Client: How does a binder grip a surface made mostly of greasy loops, with backbone polar groups that also need partners? The target is a blue copper protein-like protein from Solanales.

Target sequence: MASSSTTKFLCLFLILGLASPSLATEHVVGDLLGWNLLVDFNAWASARVFKVGDTLRFNYLPLVHNVVRLPNEASLLNCITDTKLFIDGSGSTSFALNQIGDFYFCSSLFTDCLLNLKMKVSVVA

Starting minibinder: MSEREFRRIYREALRRYARRNPALRRMIERAAEVVRERDPEEAERRAREFGLALLGARAVAELLEED

Here is the predicted structure of the unmutated complex.
Amino acid sequence: MASSSTTKFLCLFLILGLASPSLATEHVVGDLLGWNLLVDFNAWASARVFKVGDTLRFNYLPLVHNVVRLPNEASLLNCITDTKLFIDGSGSTSFALNQIGDFYFCSSLFTDCLLNLKMKVSVVA
Amino acid sequence: MSEREFRRIYREALRRYARRNPALRRMIERAAEVVRERDPEEAERRAREFGLALLGARAVAELLEED
């Protein structure tokens, strides 16, 4: 009985490891907490691996926050949001990570970016 | 929209959202705990422990204490 459960876990792990197709993941930014001023999103992001083909899901209060993609780290650090590449304020934003490299996100409403509602995501193959 | 009206809307929306989100309620409580900490180094250490953004946590705690 106990060895059967352990064997099933081990066999499943070995099969996935040997035949490892890249599985796309939807990452819910901030998990149950969502996209807000409370969460340290650099800490959240650093605990994860982001691969090409994955998506980010941002859940937030519309009119209070939004999602803005910025072109480079300097824009994110200085909160220069008029250079934005993407904006959505609908309350539920999906973003496809379709390239290797770094992606920069913030909320551009009021003082959100200055209060560090921002995140850097590094995407690998 | 004025800053005062925005803060009112945000406070009401945040309270409504927190009613149905126990993890968010717990994080708001942790933000308040960190904000009450008088030692800046200890506040930063606790914020890191909880995964809180310290500046945002202070802003949210202040917002929720307004009436």

Consultant: In general, by covering the hydrophobic side chains while offering hydrogen bonds to the backbone. Here, structures and binding effects alike are computed, not measured. Each step is compared with the incumbent, the best design so far.

Client: What about the binder's Ile28 to Met and Leu55 to Val?

Consultant: That is expected to hurt. Met28 gains contact with target Leu38, but the shorter Val55 only grazes target Leu115, where leucine rested firmly. Binder Phe6 also loses target Val64. These losses may outweigh the gain.

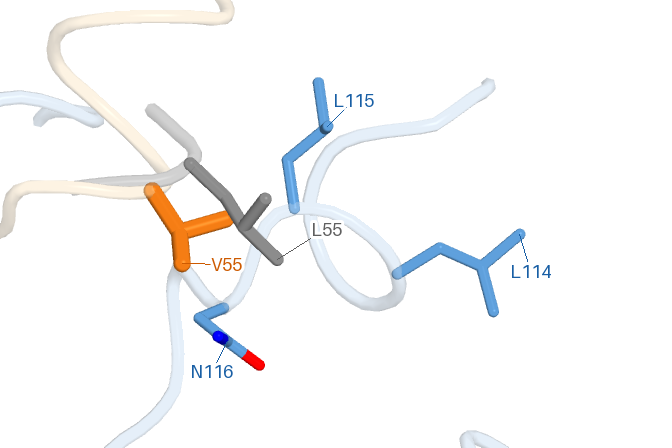
Leu55 to Val beside target Leu114, Leu115 and Asn116, with the old side chain gray, the new orange and target residues blue. Here and below, any dashes link polar atoms that lie close in one sampled model; some don't hold up in repeat predictions, and the text doesn't count them.

Client: Phe6 to Ser and Asn21 to Tyr?

Consultant: They are predicted to diminish binding sharply, leaving no reliable pose. Phe6, in the first helix, covered target Val64 and Phe110, while loop residue Asn21 hydrogen-bonded to the backbone of target Leu32. Either loss could matter.

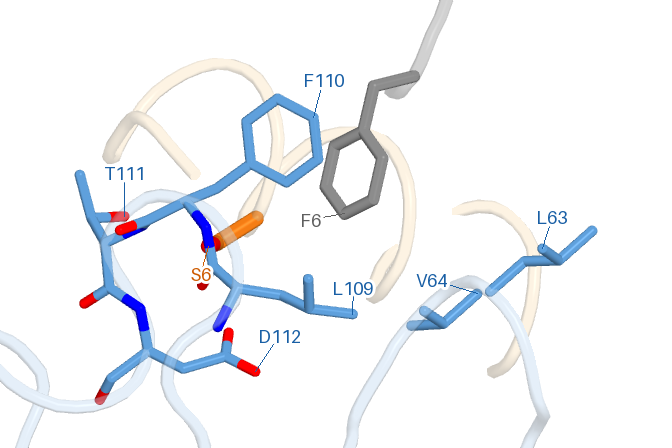
Phe6 to Ser, overlaid on the earlier pose, near target Val64 and Phe110.

Client: Gly51 to Ser with Leu55 to Met?

Consultant: This pair is expected to hurt badly, and the binder's placement becomes uncertain. Gly51 made a backbone hydrogen bond with target Asp40. That loop may need glycine's flexibility, though Met55 could also be responsible.

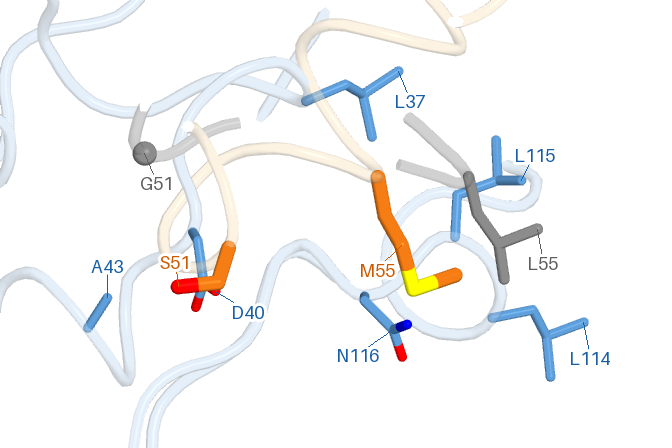
Gly51 to Ser and Leu55 to Met, overlaid on the earlier pose, near target Asp40 and Leu115.

Client: Phe6 to His and Tyr17 to Arg?

Consultant: Together they are predicted to diminish binding greatly. His6 keeps target Phe110 and bonds to the backbone of target Val64. Arg17 bonds to the backbone of target Leu33 but abandons target Leu61, which tyrosine covered. Uncovering that leucine may be the cost.

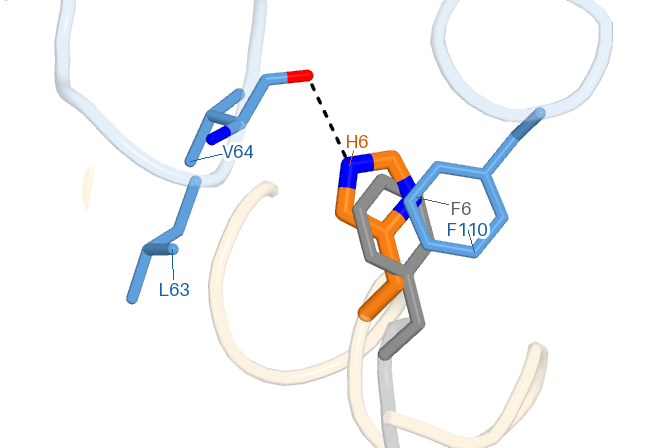
Phe6 to His beside target Leu63, Val64 and Phe110.

Client: Phe6 to Pro and Met27 to Gln?

Consultant: These are expected to hurt severely, with no dependable pose emerging. Proline can disrupt a helix, and glutamine puts a polar group where Met27, in the second helix, lay against target Leu33 and Leu38.

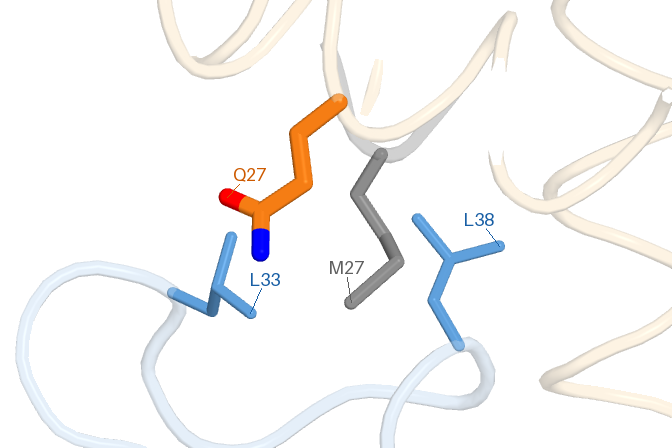
Met27 to Gln, overlaid on the earlier pose, near target Leu33 and Leu38.

Client: Leu14 to Ile, Tyr17 to His and Ala53 to Asn?

Consultant: The trio is predicted to boost binding and becomes the incumbent. Asn53 keeps alanine's backbone bond with target Leu38 and adds hydrogen bonds to the backbones of target Leu37 and Leu115. His17 still covers target Leu61, while Ile14 loses a faint contact there and binder Phe6 loses target Val64. The asparagine's bridging is a plausible source of the gain, but it is not isolated.

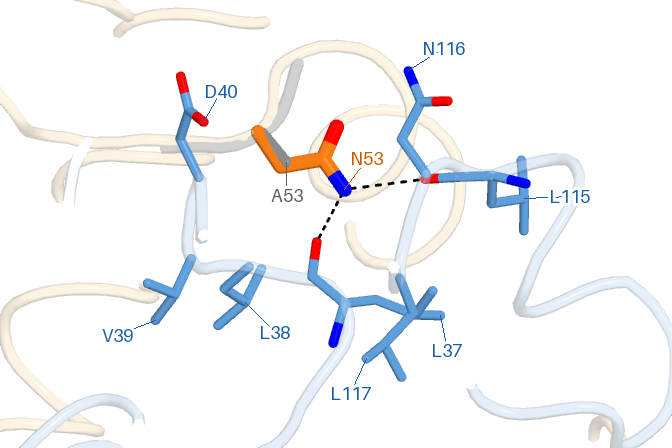
Ala53 to Asn among target Leu37, Leu38, Leu115 and Asn116.

Client: Arg16 to Lys, Met27 to Glu and Ile28 to Met?

Consultant: That set is expected to hurt considerably. The pose shifts, none of the three new residues holds a steady contact, and binder Met1 leaves target Phe110. Glutamate's charge probably suits target Leu33 and Leu38 poorly compared with methionine.

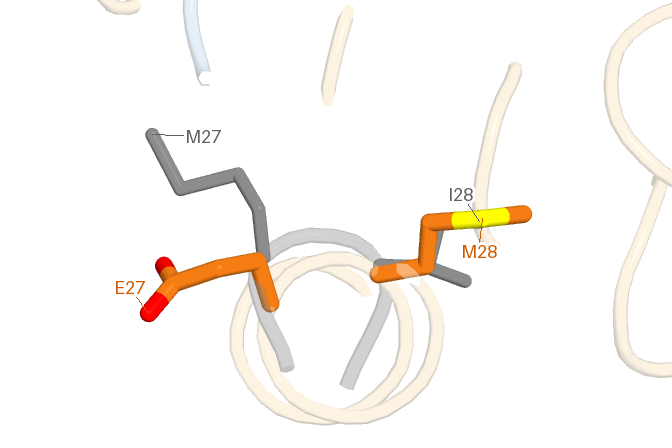
Met27 to Glu and Ile28 to Met, with the old binder overlaid on the new pose and no target residue near enough to draw.

Client: Ile9 to Ala, Asn21 to Val and Ala61 to Leu?

Consultant: They are predicted to diminish binding steeply, and no trustworthy pose remains. Valine's side chain cannot replace Asn21's hydrogen bond to target Leu32. Ile9 only brushed target Val64 and binder Ala61 had no steady contact, though either change might disturb the fold.

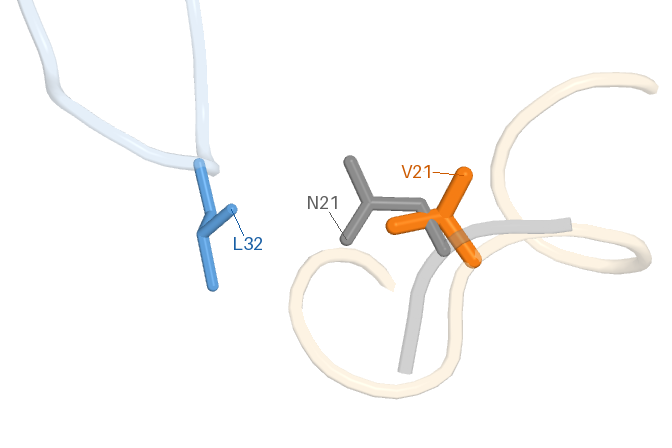
Asn21 to Val, overlaid on the earlier pose, near target Leu32.

Client: Ser2 to Thr and Glu3 to Lys?

Consultant: This is expected to hurt. Neither position, at the binder's N-terminal end, touches the target steadily before or after, so the contacts don't explain it.

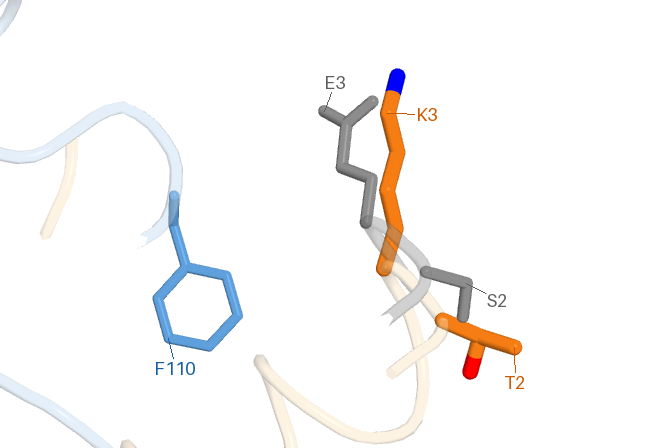
Ser2 to Thr and Glu3 to Lys near target Phe110.

Client: Asn21 to Phe and Leu55 to Phe?

Consultant: The two are predicted to diminish binding substantially. Phe55 lies against target Leu115 and Asn116, but Phe21 gives up the bond to target Leu32 and finds no replacement. Binder Met1 also loses target Phe110. Added bulk apparently fails to compensate.

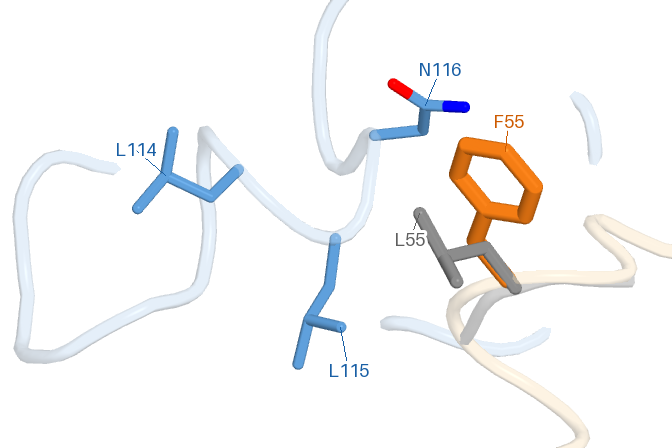
Leu55 to Phe beside target Leu114, Leu115 and Asn116.

Client: Leu52 to Met and Leu55 to Lys?

Consultant: They are expected to help, and both join the incumbent. Lys55 retains contact with target Leu115 and adds a hydrogen bond to the backbone of target Leu114. Met52 trades firm contact with target Leu38 for light touches on Leu38, Val39 and Asp40. Lysine's greasy stem and polar tip may suit this spot, though Met52 could contribute too.

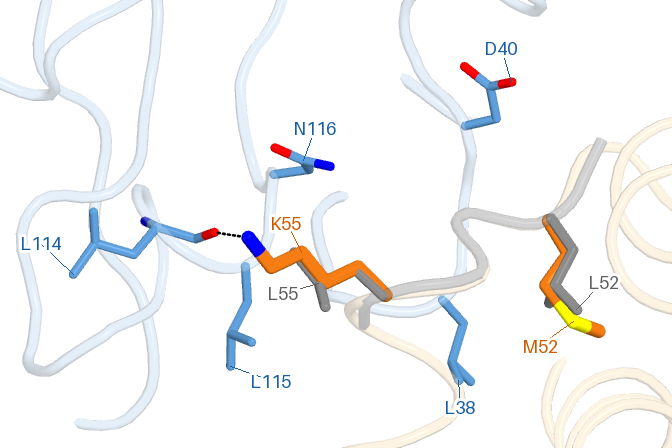
Leu55 to Lys and Leu52 to Met near target Leu38, Asp40, Leu114 and Leu115.

Client: Ala23 to Phe and Ala57 to Pro?

Consultant: Those are expected to hurt heavily, leaving the pose unresolved. Ala23 skimmed target Leu32 and Leu33, and Ala57 skimmed target Leu37 and Leu38. Phenylalanine may crowd the interface, and proline may distort the binder's last helix.

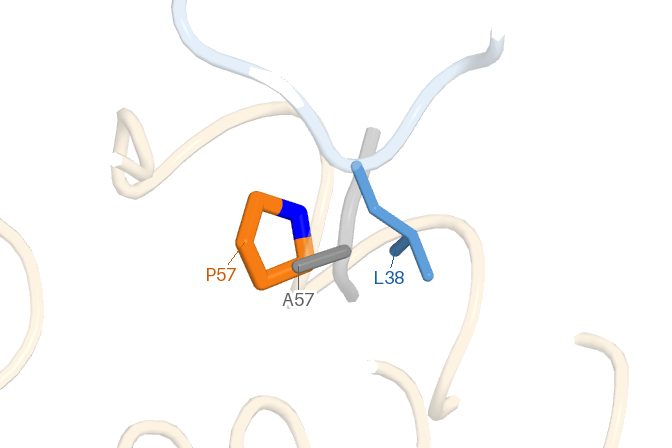
Ala57 to Pro near target Leu38.

Client: Phe6 to His and Tyr10 to Ala?

Consultant: This combination is predicted to boost binding, so it is carried forward. His6 stays against target Phe110 and bonds to the backbones of target Leu63 and Val64. Ala10 keeps target Val64 but surrenders tyrosine's contacts with target Leu37 and His65, including a hydrogen bond. Binder Glu3 now reaches target Phe110. The smaller residue may let the helix settle differently. Since His6 also appeared with Arg17, its effect may depend on its companions.

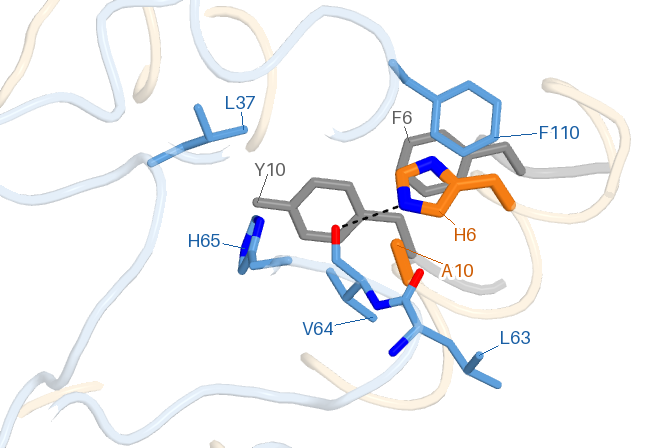
Phe6 to His and Tyr10 to Ala near target Leu63, Val64, His65 and Phe110.

Client: Ala13 to Ser and Asn53 to Leu?

Consultant: The pair is predicted to diminish binding drastically, with no credible pose. In the incumbent, Asn53 bonds to the backbones of target Leu37, Leu38, Leu115 and Asn116. Leucine is similar in size, but its side chain cannot hydrogen-bond. Ser13 also adds polarity near target Leu61 and Val64.

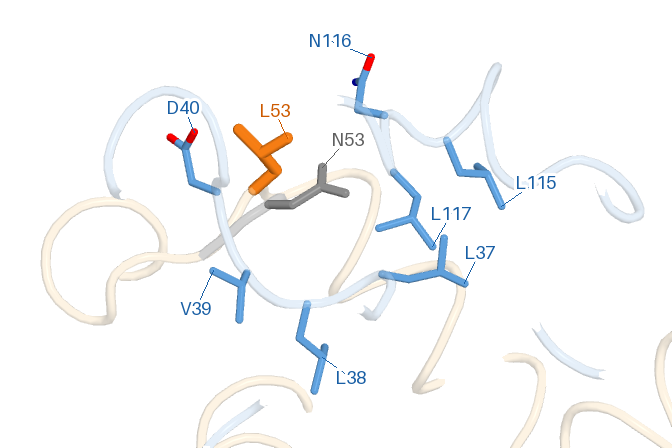
Asn53 to Leu among target Leu37, Leu38, Leu115 and Asn116.

Client: His6 to Tyr and Ala57 to Met?

Consultant: That is expected to hurt. Tyr6 contacts target Val64 and Phe110 and keeps the Val64 hydrogen bond, but loses the one to target Leu63. Met57, like alanine, only grazes target Leu37 and Leu38. Binder Met52 gains target Leu38, while Met1, Met27 and Asn53 lose contact with target Phe110, Leu38 and Val39 respectively. The larger residues may unsettle the fit.

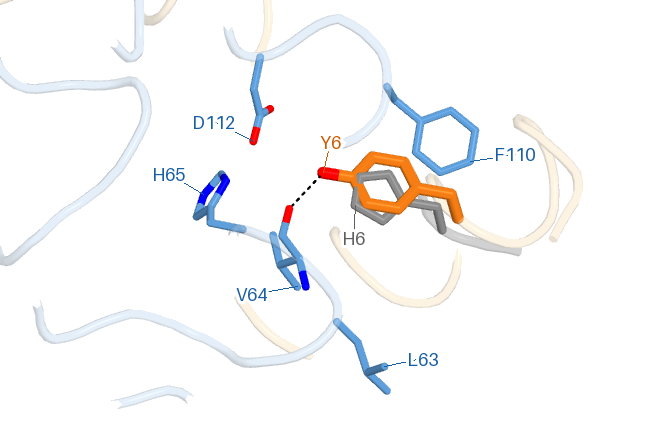
His6 to Tyr beside target Leu63, Val64 and Phe110.

Client: His6 to Gln, Ala31 to Ile and Asn53 to Arg?

Consultant: These are expected to hurt greatly, and no convincing pose is found. Glutamine lacks the ring that met target Phe110, isoleucine adds bulk near target Leu38, and arginine may be too long for asparagine's hydrogen bonds. Their effects can't be separated.

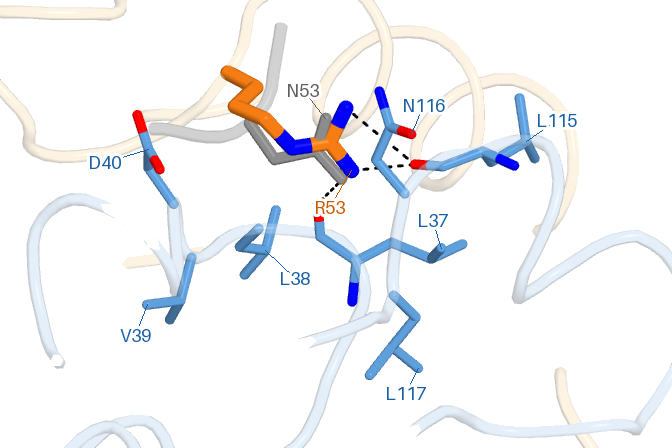
Asn53 to Arg among target Leu37, Leu38, Leu115 and Asn116.

Client: Which design comes out best?

Consultant: The incumbent carrying His6, Ala10, Ile14, His17, Met52, Asn53 and Lys55. It is predicted to bind far better than the start, with a confidently modelled interface.

Final sequence: MSEREHRRIAREAIRRHARRNPALRRMIERAAEVVRERDPEEAERRAREFGMNLKGARAVAELLEED

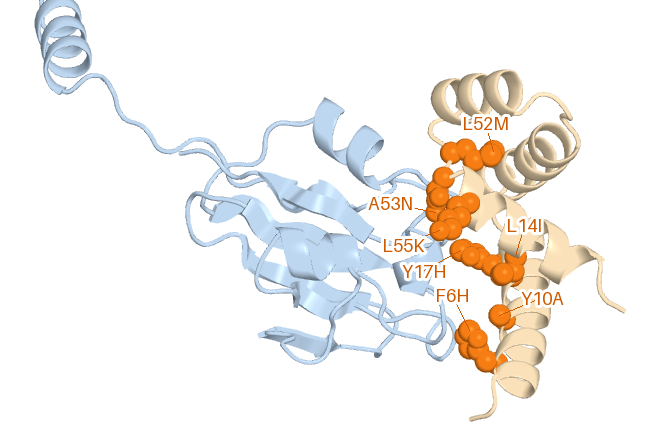
The whole final complex, with the target pale blue, the binder pale orange and side chains differing from the start as orange spheres.

Client: So what does this target want?

Consultant: The predictions favor hydrophobic cover combined with hydrogen bonds to the target's backbone. On the binder, Leu24, Met27, Ala59 and Val60 together cover target Leu33, Leu37, Leu38 and Leu115. His17 offers a ring to target Leu61, and small Ala10 meets target Val64.

Among the polar contacts, binder Asn53 bridges the target segments around Leu37 and Asn116, next to Gly51's backbone bond with target Asp40. Asn21 holds target Leu32. His6 pairs a ring against target Phe110 with bonds to target Leu63 and Val64, and Lys55 reaches target Leu114 while covering Leu115.

The predictions disfavor designs with greasy replacements for binder Asn21 or Asn53, arginine at 17 or 53, polar residues at 27, loss of Gly51 or the ring at 6, and prolines in the helices. Because changes always came in groups, each preference remains an inference.